# Substitutions in a minibinder against acyl carrier protein

Target, acyl carrier protein: MSNIEERVKKIIVEQLGVDEAEVKNESSFVEDLGADSLDTVELVMALEEEFDTEIPDEEAEKITTVQAAIDYVTSNAQ

Starting binder: GLSHEEFMEMLAAELRRAEREGDEEGLERFLRERLRELEDPEVAERIWRTFEDFKREGLSYAEFLRRARRAQ

Predicted complex (target, then binder):
Amino acid sequence: MSNIEERVKKIIVEQLGVDEAEVKNESSFVEDLGADSLDTVELVMALEEEFDTEIPDEEAEKITTVQAAIDYVTSNAQ
Amino acid sequence: GLSHEEFMEMLAAELRRAEREGDEEGLERFLRERLRELEDPEVAERIWRTFEDFKREGLSYAEFLRRARRAQ
């Protein structure tokens, strides 16, 4: 598991209060991990803080799965 | 004074309560009290304006939280 993937999954576990074993790359935050709409905003905010970046609202709307979060951070974080 | 991080944690909790209970009046009281405690008054003003937009335009609670975070 890459350093970015590991860090993203840790944030998801912490923010959504799920078991690490539940967090698969294809997992949907809402449909699979039980996130509500506020959870998804807080998750995006936690990603911004961890990776010292800003995620535009248009891109944040696309971050609906674990893989989407990993992909965004991989492509955009310094 | 409250740091932005401390305020955002409190705001997130309050927005969940307000959404669950449909209590916009309680949210307004929270904002009036806690925004005065923010270290940066320009951030406080931007968050208050976002709340006015929320009331006028019917922004979702998630959108309000997102904009409040970016006001930092």

All structures and binding outcomes here are computed predictions, not laboratory measurements.

## Candidate 1: L to S at position 65

What is the predicted binding consequence of this substitution in the binder's fourth helix?

Result: Reduced binding is predicted relative to the starting design, which remains the baseline. Serine replaces a hydrophobic side chain with a small polar one, but neither design docks reliably, so contacts cannot explain the difference.

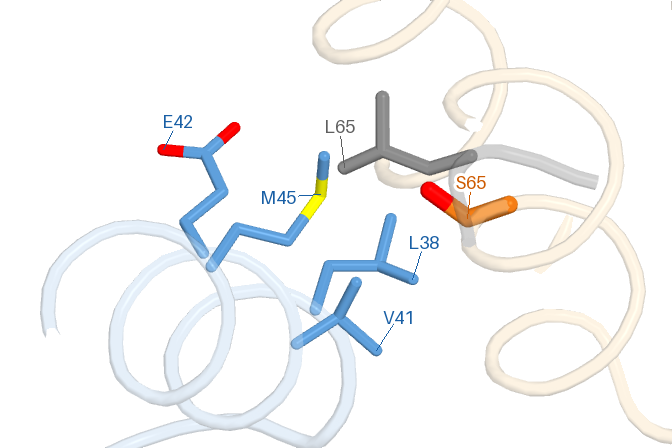
L to S at position 65, with the old side chain gray, the new one orange, and target L38, V41, E42 and M45 blue. Only one of the repeated predictions is pictured each time, with dashes for its possible hydrogen bonds; a bond that most other predictions lack is treated as absent in the text.

## Candidate 2: L to W at position 15, R to W at position 69

Do two tryptophans hurt or help binding?

Result: They hurt predicted binding. Helices 1 and 4 each gain a bulky ring, but the binder's placement remains uncertain, leaving the cause unclear.

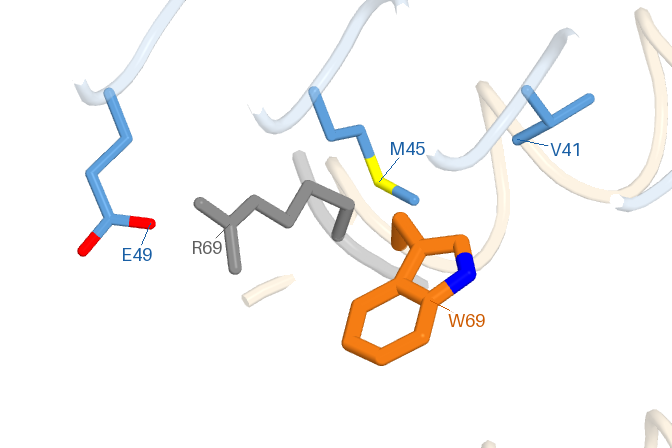
R to W at position 69, with target V41, M45 and E49.

## Candidate 3: E to R at position 9

Is there any binding benefit from this charge reversal?

Result: Yes, a predicted benefit. The binder now takes a defined position, with R9 on helix 1 forming a salt bridge to target E49. Arginine probably suits this acidic spot better than a negatively charged glutamate. This candidate becomes the baseline.

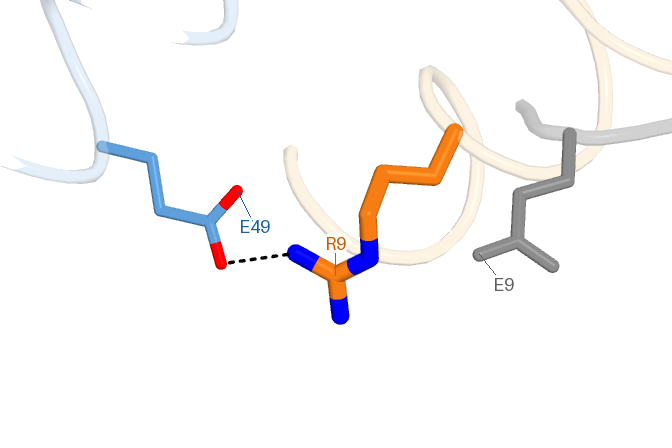
E to R at position 9, with target E49.

## Candidate 4: R to E at position 9, E to M at position 19

Which binds more strongly, this candidate or the baseline?

Result: The baseline is predicted to bind more strongly. The substitutions remove the partner of target E49 and replace binder E19, which only grazes target L38. Docking becomes uncertain. The lost salt bridge is a plausible cause, though methionine may contribute.

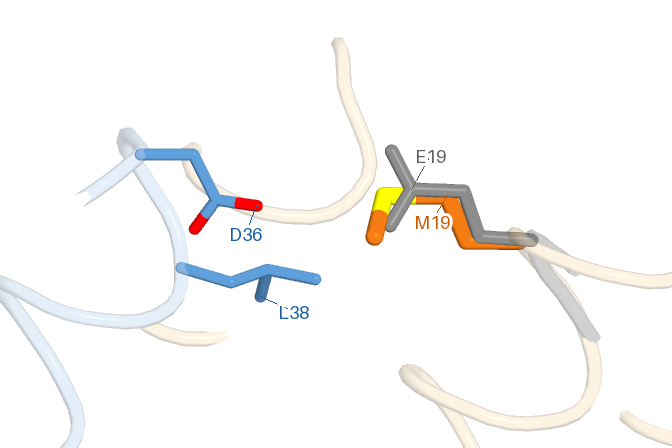
E to M at position 19, overlaid on the earlier pose with target D36 and L38.

## Candidate 5: Y to R at position 61, L to I at position 65

Does binding survive these helix 4 substitutions intact?

Result: No, predicted binding weakens. In the baseline, binder Y61 rests against target L38, and binder L65 against target L38 and V41. The candidate has no reliable placement. Added charge, altered branching or both may disturb this hydrophobic fit.

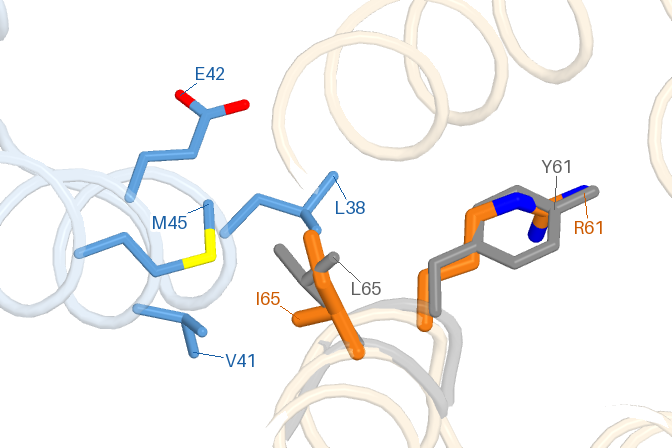
Y to R at position 61 and L to I at position 65, overlaid on the earlier pose with target L38, V41, E42 and M45.

## Candidate 6: R to L at position 16

What does leucine here mean for binding?

Result: Greatly reduced binding is predicted. Binder R16, on helix 1, forms salt bridges with target D36, D39 and E42 and lies against target L38. Leucine offers hydrophobic surface but cannot pair with these acids, which probably explains why the binder no longer settles into place.

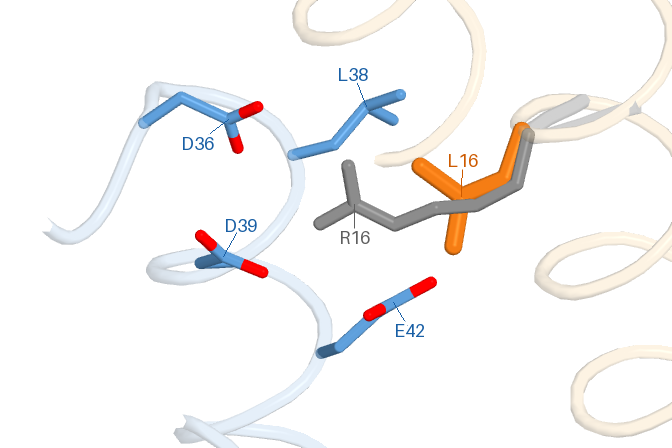
R to L at position 16, overlaid on the earlier pose with target D36, L38, D39 and E42.

## Candidate 7: L to N at position 15, R to K at position 16

Does this pair hurt or help binding?

Result: It hurts predicted binding severely, and placement becomes unreliable. Lysine keeps the charge but lacks arginine's broad guanidinium group for engaging several acids. Asparagine puts a polar group where binder L15 brushes target L38. Either could be responsible.

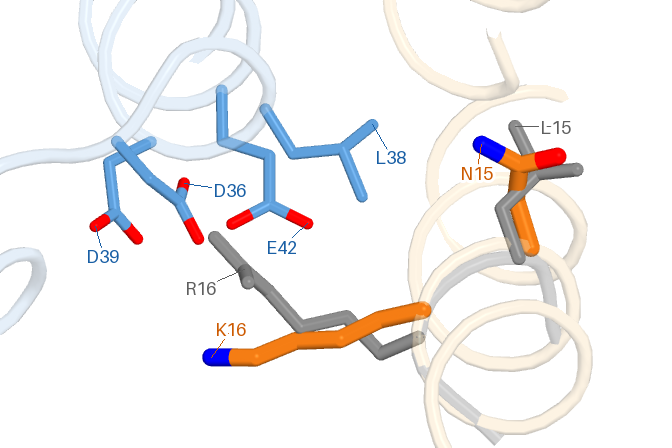
L to N at position 15 and R to K at position 16, overlaid on the earlier pose with target D36, L38, D39 and E42.

## Candidate 8: L to V at position 15, T to A at position 50

Do these smaller side chains bring any binding benefit?

Result: Yes, a predicted benefit. Binder V15 packs against target L38, which leucine only brushes. Position 50, on helix 3, makes no consistent target contact before or after. Binder E19 also settles against target L38, and binder R69 trades packing on target E48 for V44. A closer fit may explain the gain, but neither substitution is tested alone. Both enter the baseline.

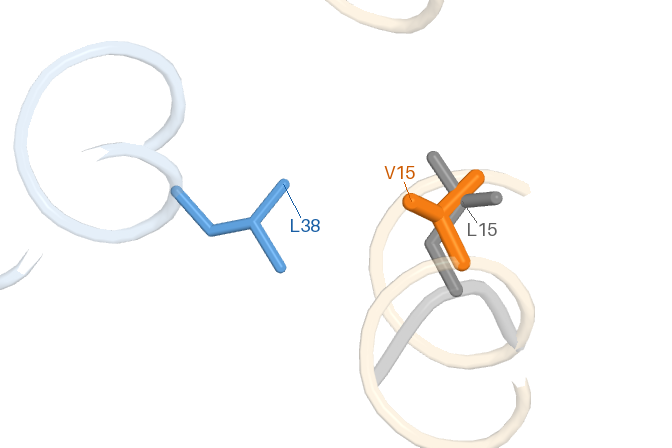
L to V at position 15, with target L38.

## Candidate 9: E to D at position 19

How does the shorter acid rank against the baseline?

Result: They look equivalent in predicted binding. Aspartate still touches target L38 and avoids glutamate's close approach to the like-charged target D36, yet this brings no evident gain. The baseline keeps E19.

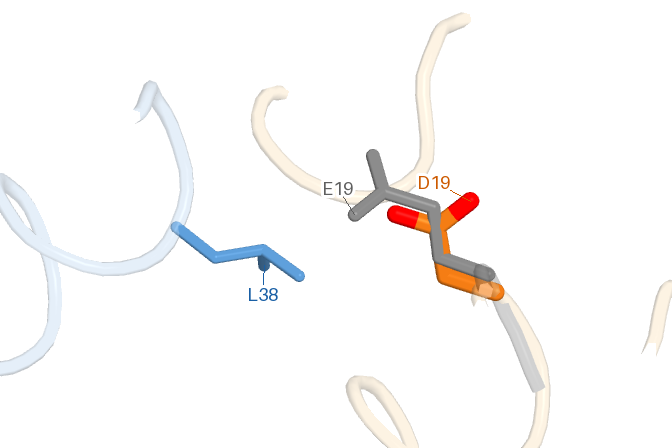
E to D at position 19, with target L38.

## Candidate 10: A to V at position 62

Does binding stay intact with valine here?

Result: No, it is predicted to weaken. Either side chain on helix 4 contacts target S37 and L38, but with valine, binder E19 moves away from target D36 and L38, and binder R66 loses its packing on target V41. The extra bulk may prop the surfaces apart.

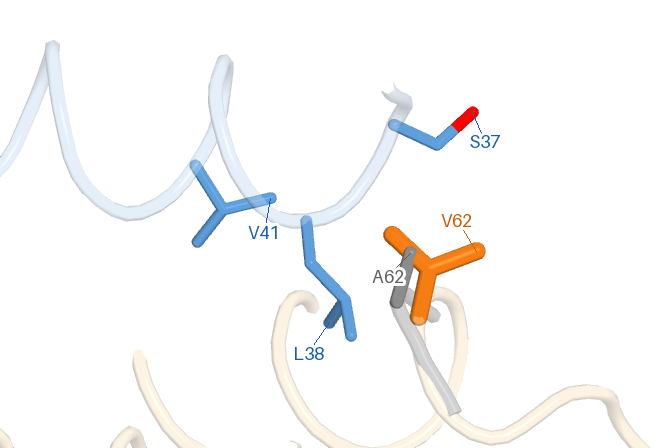
A to V at position 62, with target S37, L38 and V41.

## Candidate 11: R to E at position 16

What is the binding consequence of reversing this charge?

Result: Predicted binding falls sharply. Glutamate replaces the arginine that bridges target D36, D39 and E42, and no dependable pose emerges. Attraction to this acidic cluster probably turns into repulsion.

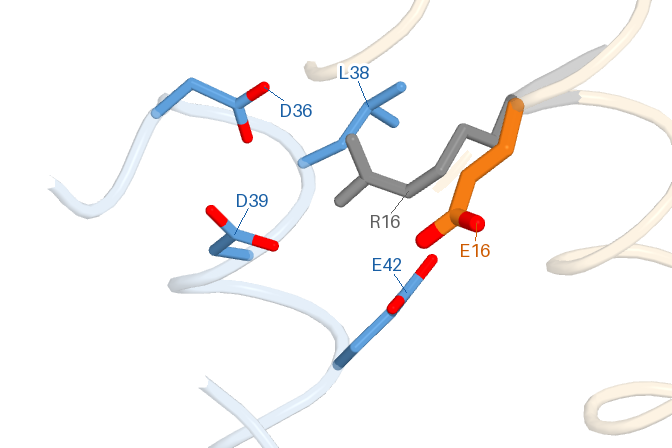
R to E at position 16, overlaid on the earlier pose with target D36, L38, D39 and E42.

## Candidate 12: R to E at position 9

Does restoring this glutamate alone hurt or help?

Result: It hurts predicted binding. The binder still docks, but position 9 loses its salt bridge to target E49 and finds no stable replacement contact. This suggests the bridge strengthens the interface without being essential for placing this baseline.

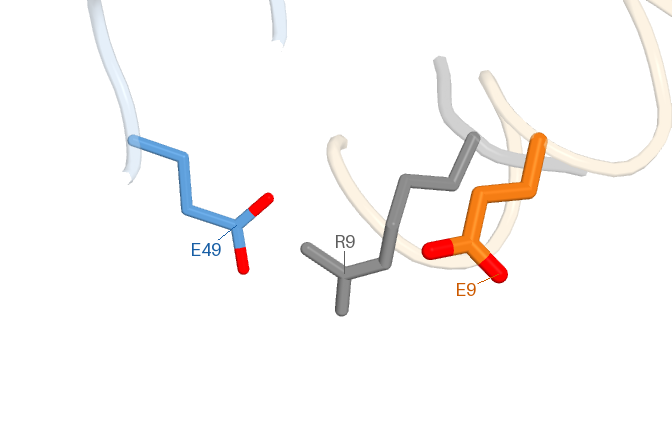
R to E at position 9, with target E49.

## Candidate 13: A to I at position 62

Does isoleucine offer any binding benefit?

Result: None; it is a predicted liability. The binder adopts a different pose, with position 62 against target M45 and A46 instead of S37 and L38. The original site seems too tight for a large, branched side chain.

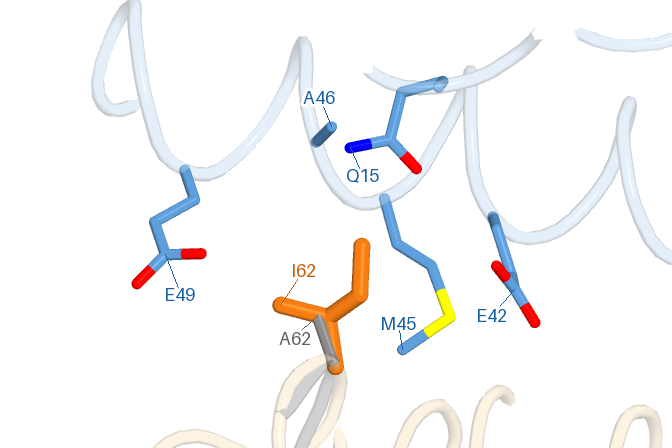
A to I at position 62, with the old binder overlaid on the new pose and target Q15, E42, M45, A46 and E49.

## Candidate 14: R to L at position 16, A to T at position 62

Which binds more strongly, this double substitution or the baseline?

Result: The baseline, by a wide predicted margin. The candidate cannot be placed confidently. Leucine again removes the bridges to the target's acidic cluster, while threonine may crowd target S37 and L38. Leucine alone is very damaging in candidate 6, so threonine's share is unknown.

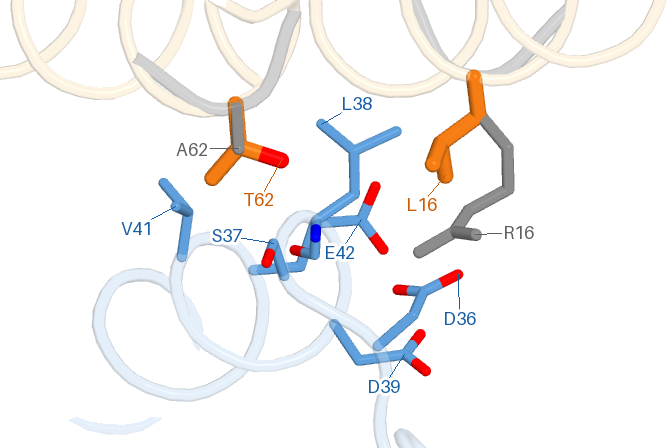
R to L at position 16 and A to T at position 62, overlaid on the earlier pose with target D36, S37, L38, D39 and E42.

## Candidate 15: A to V at position 68

Does binding survive this substitution intact?

Result: No, modelled binding weakens. Neither residue at this helix 4 position touches the target consistently, so the contacts do not explain the loss.

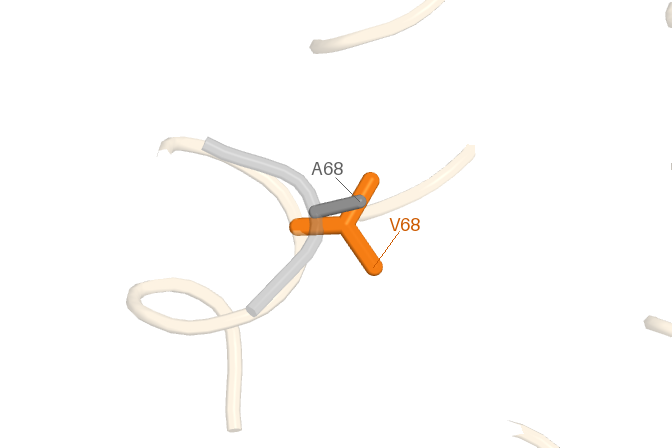
A to V at position 68, with no target residue close enough to draw.

## Candidate 16: A to G at position 62

What does removing this methyl group do to binding?

Result: Greatly reduced binding is predicted, and docking becomes uncertain. Glycine has no side chain to rest on target S37 and L38 as alanine does, and its flexibility may also loosen binder helix 4.

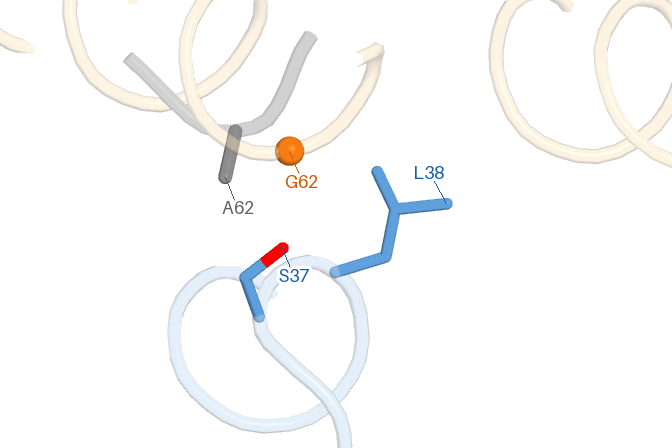
A to G at position 62, with target S37 and L38.

## Candidate 17: V to H at position 15, R to Q at position 66

Do these substitutions hurt or help binding?

Result: They hurt predicted binding badly. In the baseline, binder V15 and R66 lie against target L38 and V41, respectively; the candidate has no trustworthy pose. The larger, more polar histidine may suit target L38 poorly, but its effect cannot be separated from glutamine's.

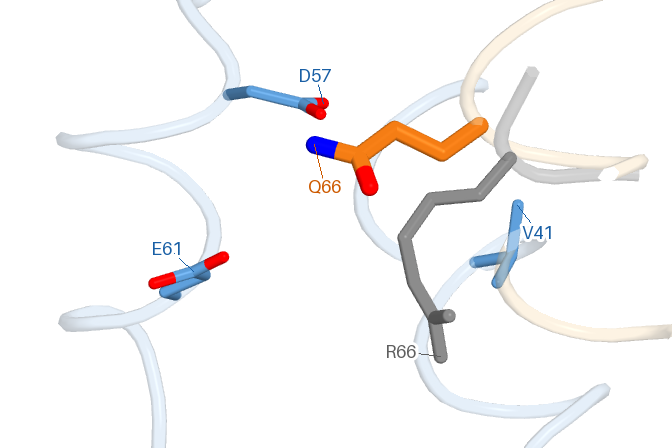
R to Q at position 66, overlaid on the earlier pose with target V41, D57 and E61.

## Candidate 18: L to Y at position 65, R to V at position 69

Is there any binding benefit from this pair?

Result: None; predicted binding is weaker. Tyrosine keeps leucine's contacts with target L38 and V41 and adds a hydrogen bond to target E42. Valine retains only target M45, giving up arginine's contacts with other target residues: salt bridges to E48 and D57, a hydrogen bond to the I55 backbone, and packing on V44.

The pose shifts, separating binder E5 and M8 from target E49 and M45. New links from binder E19 to target S37 and binder R70 to target E48 apparently do not compensate.

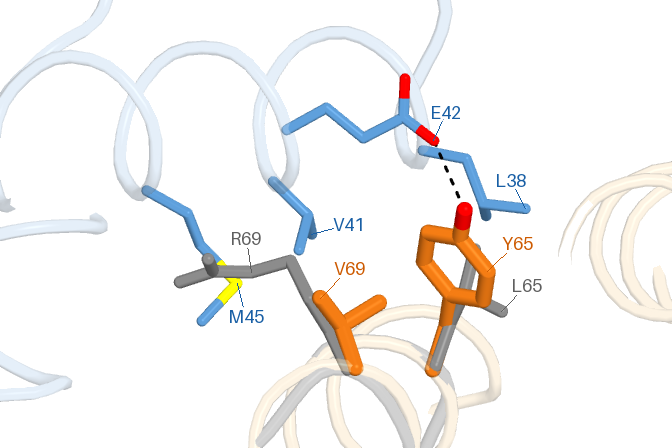
L to Y at position 65 and R to V at position 69, with the old binder overlaid on the new pose and target L38, V41, E42 and M45.

## Candidate 19: R to N at position 66

Which binds more strongly, the asparagine candidate or the baseline?

Result: The candidate is predicted to be far stronger. Asparagine preserves the packing on target V41 and adds a hydrogen bond to target D57, while binder R69 regains packing on target E48. The short amide probably reaches D57, in a target loop, with better geometry than arginine. This substitution is kept.

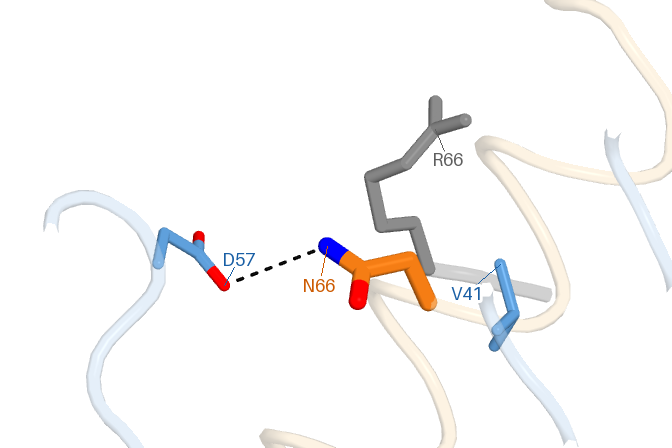
R to N at position 66, with target V41 and D57.

## What this target wants from a binder

Candidate 19 is the best design overall, with far better predicted binding than the start. It carries R9, V15, A50 and N66.

Final binder: GLSHEEFMRMLAAEVRRAEREGDEEGLERFLRERLRELEDPEVAERIWRAFEDFKREGLSYAEFLNRARRAQ

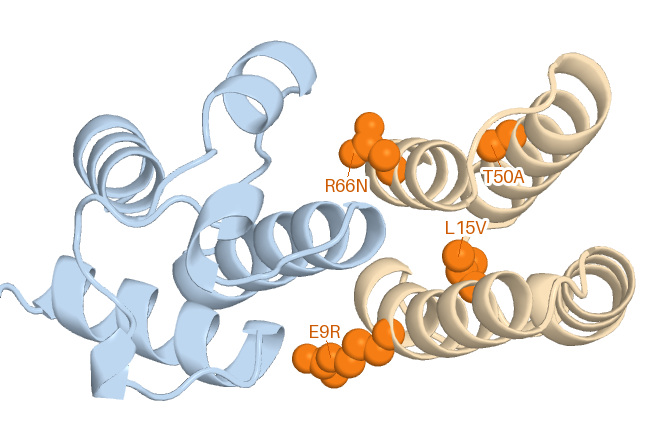
The final complex, with the target pale blue, the binder pale orange, and side chains that differ from the start as orange spheres.

The predictions favor an interface on binder helices 1 and 4 that covers hydrophobic target L38, V41 and M45 and pairs with the surrounding acids. They favor arginine at position 16 for target D36, D39 and E42, and at position 9 for target E49. Binder R69 bridges target E48 and D57, although no candidate isolates its contribution. Positive charge is not preferred everywhere: at position 66, a short, neutral hydrogen-bond donor fares much better than arginine.

Around target L38, the predictions favor a close fit. Position 62 wants alanine, with glycine apparently too small and valine and isoleucine too large. Aliphatic side chains such as binder V15 and L65 appear to suit this patch, though that evidence comes mostly from paired substitutions. The predictions argue against glutamate at binder positions 9 and 16, leucine at 16 and valine at 68.